Fitting a nanobody to a transposase surface

How does a protein grip a surface that is part oily, part charged and part bare backbone? The target here is a transposase from Pseudomonadota, possibly just one domain of it. The site combines a helix bearing both hydrophobic and charged side chains with a neighbouring strand. A binder has to cover the nonpolar groups while finding partners for the polar ones it shields from water.

Target sequence: MARPLRFEFAGALYHVTSRGDGREDIFCAVGDRRVFIDVLAGVWGRFNWIIHAYCLMTNHYHLLVEIPDGNLSKGMRELNGVYTQRFNRVYQRVGHVFQGR

Starting nanobody: QVQLQESGGGLEQPGGSLRLSCATSGVNFDDDFIGWYRQAPGKQRELVATFLRGDRTAYADFVEGRFTISRDNAKNTVYLQMNGLRPEDTAVYYCHALELRPDRGEAVNYWGQGTQVTVSS

A model of the two together, with the target as the first chain:
């Protein structure tokens, strides 16, 4: 039996929030949170994040993530951008979903 | 009660190959994301390769087409075929499972014990 592993974790944890533009809902139906989770997993796989926790509210979300490669802004742009494309396709709209960025 | 057990590590020459195995129990291959991380001494751990939903996969940029993740669902086993090994691939390789639960807002990370891969310089 191998020794129990200890992960000495020096990387910073980031508490990240994104909010709907004009405080509009970003999750309108039950399936929207699953779509978001699928997009988040893609970002995780692409940007070498470690996801510790998340909270998916109605008009914003929170993430607790570790970002060893210093690519928080790029990953967030991908996450919000891809989710926006999916959201706009589902609800037949154009424009941004999230405030800022 | 997720359990992950790695095997297949060892010492290799540059350009050589290794195949890592991860025996799993308690993993839901339809809902969970399973793959491989590595950690070199004094460095942060980093994702190497993982399955995503719908038979999709993701690879770190440093893999550069040299590694291939695969799985055998009948054996509950995930593999990492590592070709073209380089000294900078020297690390402990961990099997990893990520459980994302859309209705509960929880992320759970499961880690194996690790298997050492050493590529001589």
């Amino acid at each position: 039996m191998a020794r129990p592993l200890r992960f000495e974790f020096a990387g910073a944890l980031y508490h990240v929030t994104s909010r709907g533009d004009g405080r509009e809902d970003i999750f309108c139906a039950v399936g929207d949170r699953r779509v978001f989770i699928d997009v988040l997993a893609g970002v995780w796989g692409r940007f070498n994040w470690i996801i510790h926790a998340y909270c998916l509210m109605t008009n914003h979300y929170h993430l607790l993530v570790e970002i060893p490669d210093g690519n928080l802004s790029k990953g967030m742009r991908e996450l919000n951008g891809v989710y926006t494309q999916r959201f706009n396709r589902v609800y037949q709209r154009v424009g941004h979903v999230f405030q800022g960025r | 009660q997720v359990q992950l057990q790695e095997s297949g590590g060892g010492l290799e020459q540059p350009g050589g190959s290794l195949r890592l195995s991860c025996a799993t129990s308690g993993v839901n291959f339809d809902d969970d994301f399973i793959g491989w991380y590595r950690q070199a001494p004094g460095k942060q751990r980093e994702l190497v390769a993982t399955f995503l939903r719908g038979d999709r996969t993701a690879y770190a940029d440093f893999v550069e087409g040299r590694f291939t993740i695969s799985r055998d669902n009948a054996k509950n086993t995930v593999y990492l075929q590592m070709n073209g090994l380089r000294p900078e691939d020297t690390a402990v390789y961990y099997c990893h499972a990520l459980e994302l639960r859309p209705d509960r807002g929880e992320a759970v990370n499961y880690w194996g014990q690790g298997t050492q891969v050493t590529v001589s310089s």

Every structure here, and every gain, loss or tie, is a computational estimate, not a measurement. Residues are numbered sequentially along each chain, not by an antibody scheme. Mutations are always in the nanobody, and target residues are labelled as such. Each round modifies the template, the best design so far, and is compared with it.

Round 1. What happens with L100M? In the binder's CDR3 loop, L100 packs against I37 on the target's helix and Y54 on its strand. Result: The mutation is predicted to diminish binding, so the template stays. The variant has no reliable bound structure. Methionine is hydrophobic too, though longer and more flexible, and the contacts do not explain the setback.

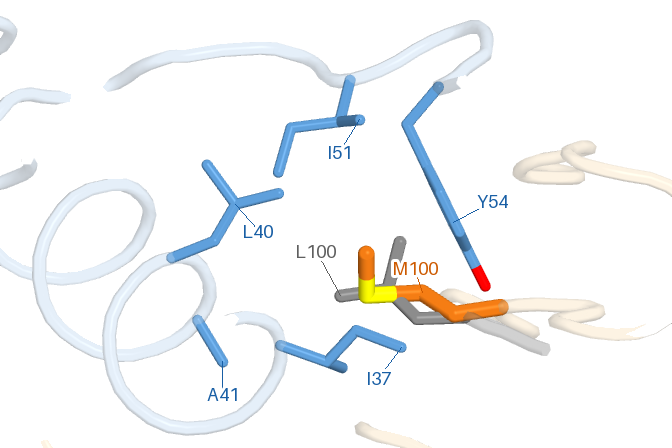
L100M near target I37, L40, A41, I51 and Y54, with the old side chain gray, the new one orange and target residues blue. The close-ups each come from a single predicted structure, whose polar contacts are dashed; the text goes by what most predictions agree on, which may be fewer bonds.

Round 2. How do Y59D and L98T fare together? Y59 in CDR2 only grazes target G45, while L98 in CDR3 rests on target W44. Result: The pair is predicted to diminish binding sharply and is dropped. No dependable pose emerges. The smaller, more polar threonine may cover the tryptophan poorly, but replacing an aromatic ring with a charge at 59 could also matter.

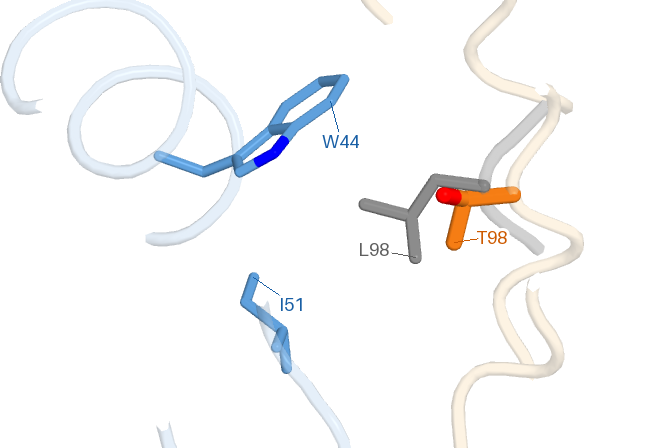
L98T laid onto the earlier design's pose, beside target W44 and I51.

Round 3. What does N109Q do? N109 in CDR3 hydrogen bonds to the backbone of target I51. Result: This one change is predicted to diminish binding greatly, and asparagine stays. The variant cannot be placed with confidence. Glutamine keeps the amide but adds a carbon, which may put the group out of register with a backbone partner that has little freedom to move.

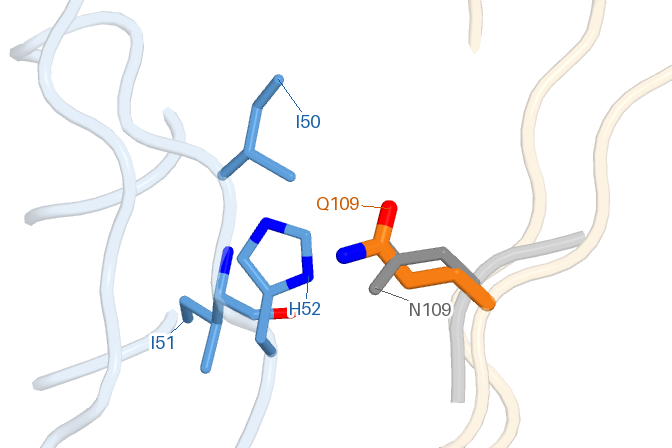
N109Q laid onto the earlier design's pose, by target I50, I51 and H52.

Round 4. What comes of combining L52I and A107R? L52 in CDR2 lies against target A41 and W44, and A107 in CDR3 against target I51 and H52. Result: Together they are predicted to diminish binding severely, and neither is kept. The docking is uncertain. Isoleucine branches closer to the backbone, and arginine brings bulk and charge where there was only a methyl group, so either might disturb the fit.

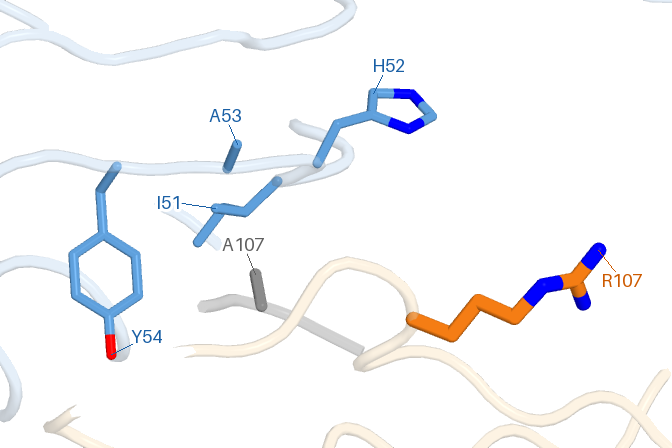
A107R laid onto the earlier design's pose, along target I51, H52, A53 and Y54.

Round 5. How does the interface respond to F33Y and L98F? F33 in CDR1 contacts target A41 and W44, and L98 meets the same tryptophan. Result: The template stands, as the pair is predicted to diminish binding by a wide margin. No trustworthy complex is found. An added hydroxyl and an added ring could crowd target W44, though this round cannot separate their effects.

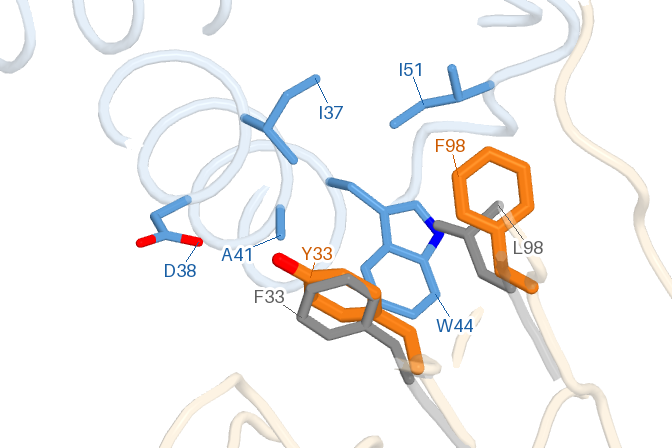
F33Y and L98F laid onto the earlier design's pose, with target I37, D38, A41, W44 and I51.

Round 6. What about R101F with E106F? Both sit in CDR3 near target Y54, with which R101 makes a backbone hydrogen bond and E106 has only glancing contact. Result: The two phenylalanines are predicted to diminish binding heavily and are discarded. The binding mode is unresolved. Exchanging two charged residues for oily rings may alter the loop's shape, but the contacts point to no specific cause.

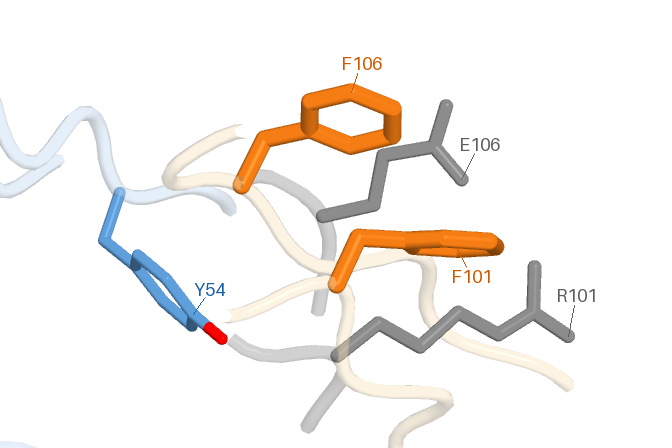
E106F and R101F near target Y54.

Round 7. Where do A58S and N109D lead? A58 in CDR2 sits against target G45, and N109 bonds to the backbone of target I51. Result: A steep loss, since the pair is predicted to diminish binding, and both are set aside. The modelled pose is unreliable. Aspartate matches asparagine in size but lacks its hydrogen bond donor, so, taken with round 3, the position may need both the right reach and the right chemistry. The serine could contribute too.

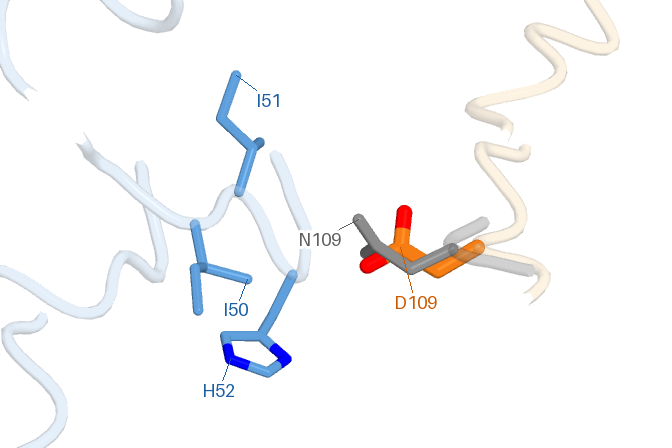
N109D laid onto the earlier design's pose, next to target I50, I51 and H52.

Round 8. What does L98F do alone? L98 is one of several binder side chains gathered around target W44. Result: Even by itself, it is predicted to diminish binding strongly, so leucine remains. Again there is no convincing pose. This mutation could account for round 5 without F33Y. With threonine also part of a losing variant, the likely preference is for a hydrophobic side chain of about leucine's size.

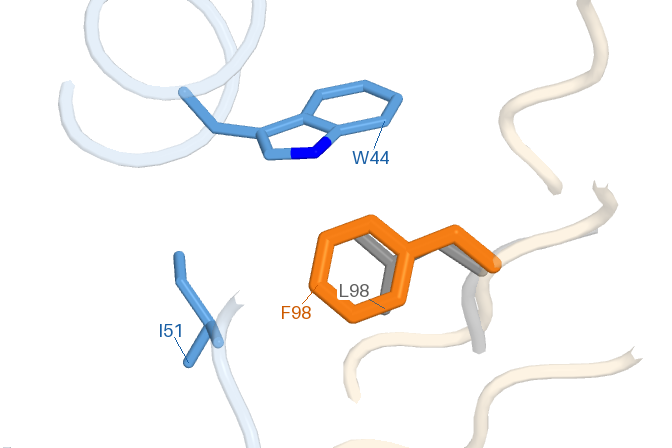
L98F beside target W44 and I51.

Round 9. What is the effect of G105R? G105 in CDR3 forms a backbone-to-backbone hydrogen bond with target Y54. Result: The mutation is predicted to boost binding and joins the template. R105 keeps that bond and shows no new contact, so the contacts alone do not explain the gain. Replacing a flexible glycine may steady the loop against the target's strand.

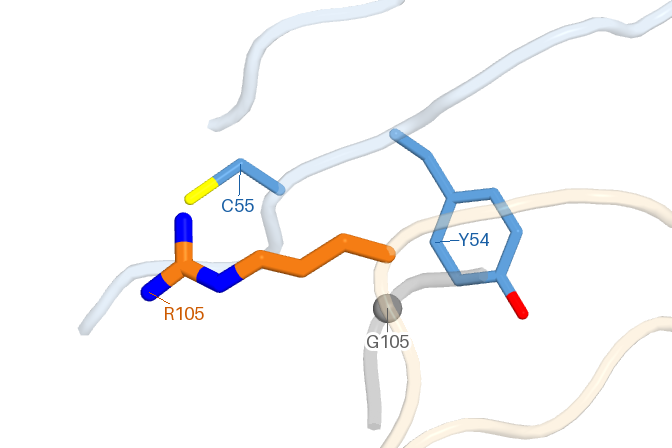
G105R near target Y54 and C55.

Round 10. How do D55G and L100M behave on this template? D55 in CDR2 has no lasting contact with the target, while L100 now touches target I37, I51 and Y54. Result: The combination is predicted to boost binding, and both mutations carry forward. M100 keeps those partners and adds target L40 and A41, binder F33 picks up target I37, and G55 stays out of contact. Methionine may fill the space between helix and strand more fully. Yet it lost ground alone in round 1, so any benefit seems to depend on R105 or G55, and G55 itself may deserve the credit.

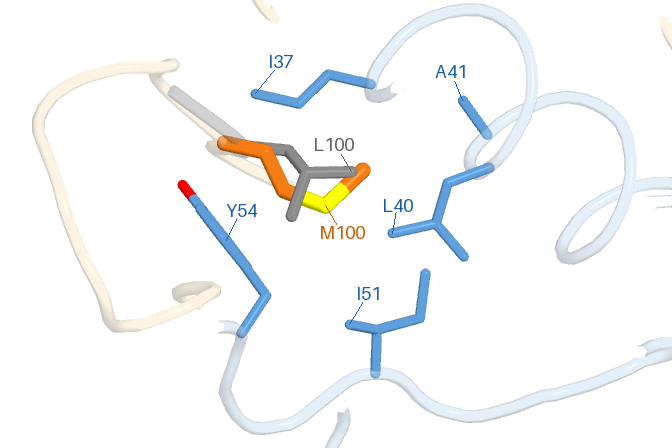
L100M among target I37, L40, A41, I51 and Y54.

Round 11. What follows from A107P? In the current template, A107 packs against target I51, H52 and Y54, and its backbone hydrogen bonds to that of target H52. Result: Proline is predicted to boost binding and enters the template. P107 still meets target I51 and Y54 but loses both interactions with target H52. Binder P102 shifts from target R34 to R33, and binder L52 no longer touches target W44. Proline has no backbone NH to donate, but its ring restricts the chain, and a loop held in a suitable shape may be worth more than the lost bond.

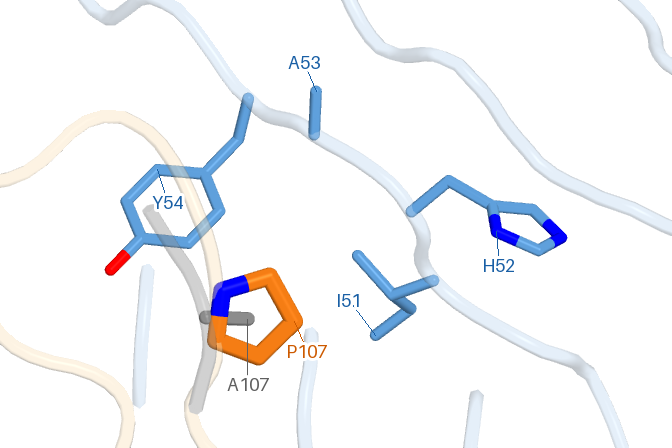
A107P along target I51, H52, A53 and Y54.

Round 12. How does E106I compare? E106 in CDR3 just brushes target H52, A53 and Y54. Result: Predicted binding is essentially unchanged, and the template keeps glutamate. I106 packs against target A53, while binder P102 regains target R34 and binder P107 regains target H52. However, the salt bridge from binder D31 to target R34 disappears, so the gains and the loss may cancel.

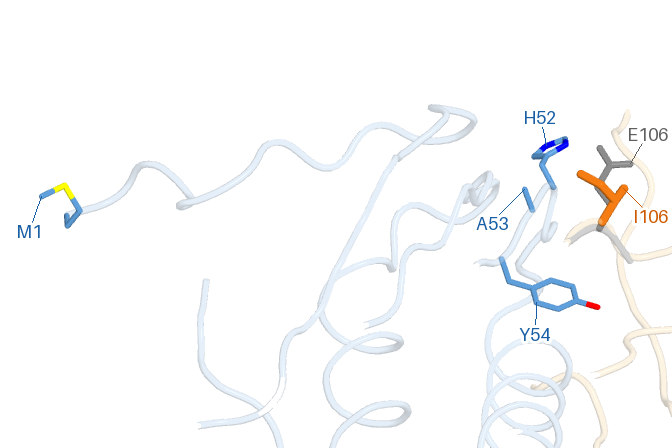
E106I with target M1, H52, A53 and Y54.

Round 13. What happens when R53K accompanies M100F? R53 in CDR2 packs against target D38 and forms a salt bridge with it, close to the like charge of target R34. M100 contacts target I37, A41, I51 and Y54. Result: The pair is predicted to diminish binding drastically and is not retained. No clear pose is obtained. A rigid ring may not fit where methionine bends, and lysine, though still positive, may not reproduce arginine's geometry.

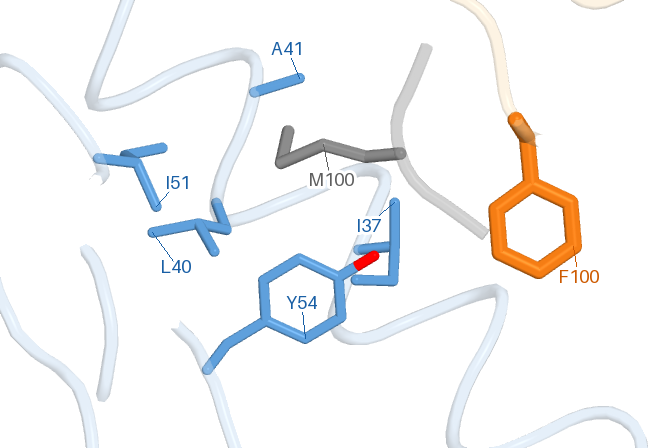
M100F laid onto the earlier design's pose, among target I37, L40, A41, I51 and Y54.

Round 14. How do L52I and R101K work out? L52 now rests on target A41 and G42, and R101 makes its backbone hydrogen bond with target Y54. Result: These conservative swaps are predicted to diminish binding greatly, leaving the template as it is. The complex is poorly defined. L52I is shared with round 4, which casts suspicion on it, but position 101 also changed in the losing variant of round 6. Neither is tested alone.

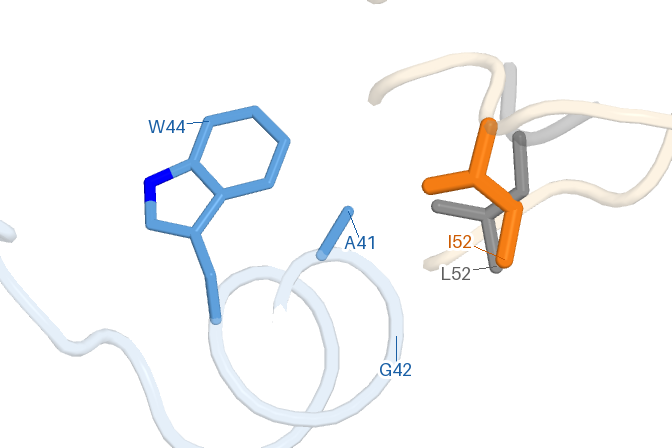
L52I by target A41, G42 and W44.

Round 15. What does M100I do? M100 lies between I37 and A41 on the target's helix and I51 and Y54 on its strand. Result: Isoleucine is predicted to diminish binding sharply, so methionine stays. The variant finds no reliable placement. Hydrophobicity alone seems insufficient: unlike leucine and methionine, isoleucine branches at its first side-chain carbon, which may hinder it from reaching into this space.

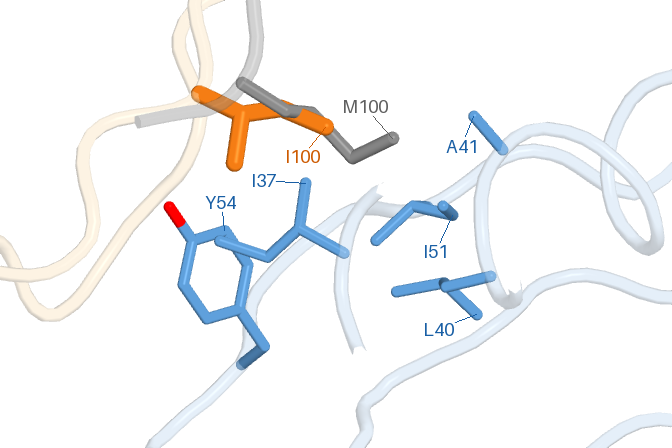
M100I surrounded by target I37, L40, A41, I51 and Y54.

Round 16. And L52V? L52 covers target A41 and G42, a stretch of helix with very little side-chain bulk. Result: Leucine is retained, because valine is predicted to diminish binding severely. Its bound arrangement is uncertain. Valine is shorter and, like the isoleucine of rounds 4 and 14, branches next to the backbone. Leucine probably carries its branched tip far enough out to meet the helix.

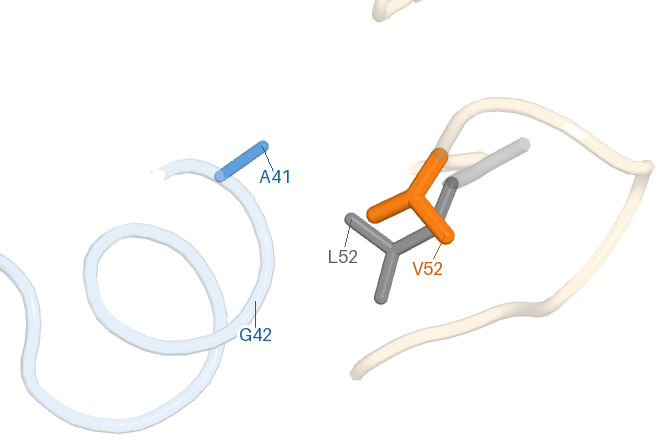
L52V laid onto the earlier design's pose, facing target A41 and G42.

Round 17. What comes of D30G and F33D in CDR1? D30 makes only marginal contact with target R34, while F33 presses on target A41 and W44. Result: The two are predicted to diminish binding heavily, and both are dropped. No credible pose results. Putting a charge in place of a ring on a nonpolar patch is the likelier cause, though a glycine at 30 might also loosen the loop.

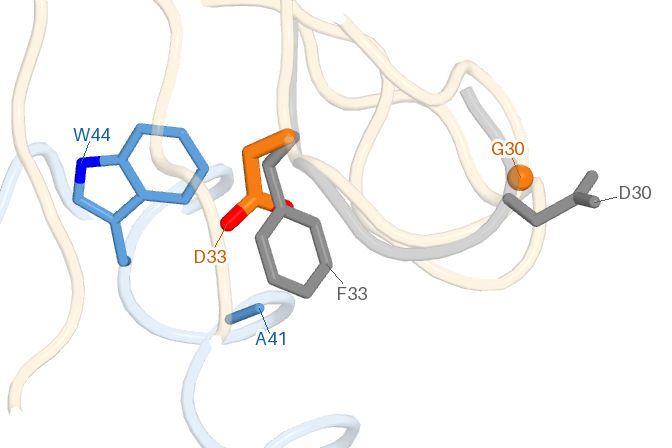
F33D and D30G laid onto the earlier design's pose, with target A41 and W44.

Round 18. How does H96K fare? H96, at the base of CDR3, packs against target W44. Result: Lysine is predicted to diminish binding by a large margin, so histidine stays. The variant cannot be docked dependably. Lysine can pair favorably with aromatic rings, but here its long, charged chain probably substitutes poorly for a flat, compact ring in a crowded spot.

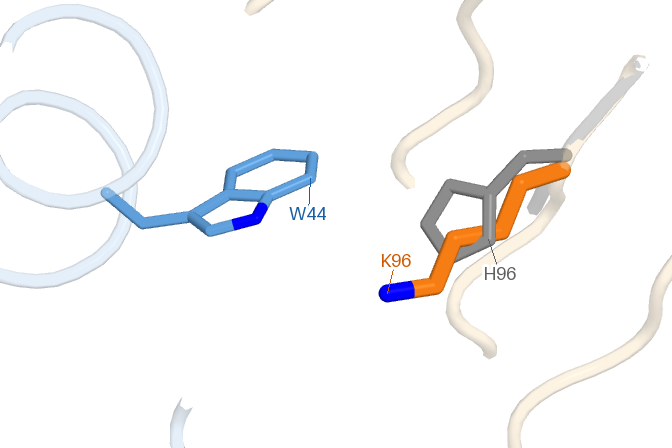
H96K laid onto the earlier design's pose, beside target W44.

Round 19. What is the effect of T50I with M100N? T50 in CDR2 touches target W44, and M100 meets target I37, A41, I51 and Y54. Result: This pair is predicted to diminish binding steeply and is not adopted. Its pose remains in doubt. Asparagine puts a short polar group among largely nonpolar neighbours, and isoleucine may crowd the tryptophan, so the blame cannot be assigned.

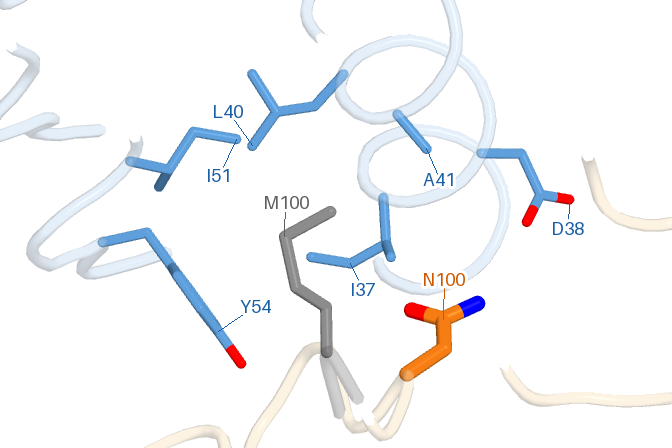
M100N laid onto the earlier design's pose, near target I37, D38, L40, A41, I51 and Y54.

The best design overall is the template from round 11, carrying D55G, L100M, G105R and A107P. It is predicted to bind far better than the starting nanobody, and its interface is modelled with confidence.

Final nanobody: QVQLQESGGGLEQPGGSLRLSCATSGVNFDDDFIGWYRQAPGKQRELVATFLRGGRTAYADFVEGRFTISRDNAKNTVYLQMNGLRPEDTAVYYCHALEMRPDRREPVNYWGQGTQVTVSS

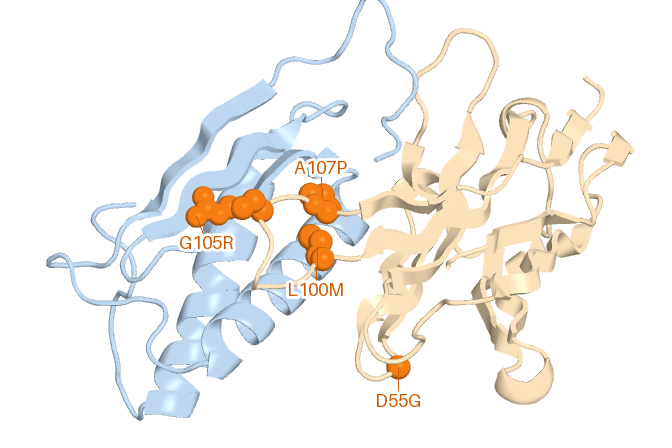
The final complex, with the target pale blue, the binder pale orange and side chains that differ from the start as orange spheres.

What does this target want from a binder? The predictions favor a close-fitting collar around target W44, made of binder F33, Y37, L47, T50, H96 and L98, with Y37 also supplying a hydrogen bond. Leucine at 98 and a compact ring at 96 are preferred over the alternatives tried. Along the target's helix, they favor leucine at binder position 52 over target A41 and G42, and retain the small A58 against target G45. Salt bridges from binder D31 to target R34 and from binder R53 to target D38 serve the charged end.

Between helix and strand, binder position 100 suits a hydrophobic side chain without early branching, with methionine favored in the company of G55 and R105. Along the strand, the predictions favor backbone hydrogen bonds from binder 101 and 105 to target Y54, arginine over glycine at 105, and proline at 107. Asparagine is preferred at 109, although its starting hydrogen bond is not among the final contacts.

The changes to avoid, by these predictions, are extra bulk or charge around target W44, early branching at binder 52 or 100, and polar groups on the nonpolar patches, bearing in mind that several were tested only in pairs. The favored route keeps the packing around the tryptophan intact and refines the CDR3 loop along the target's strand.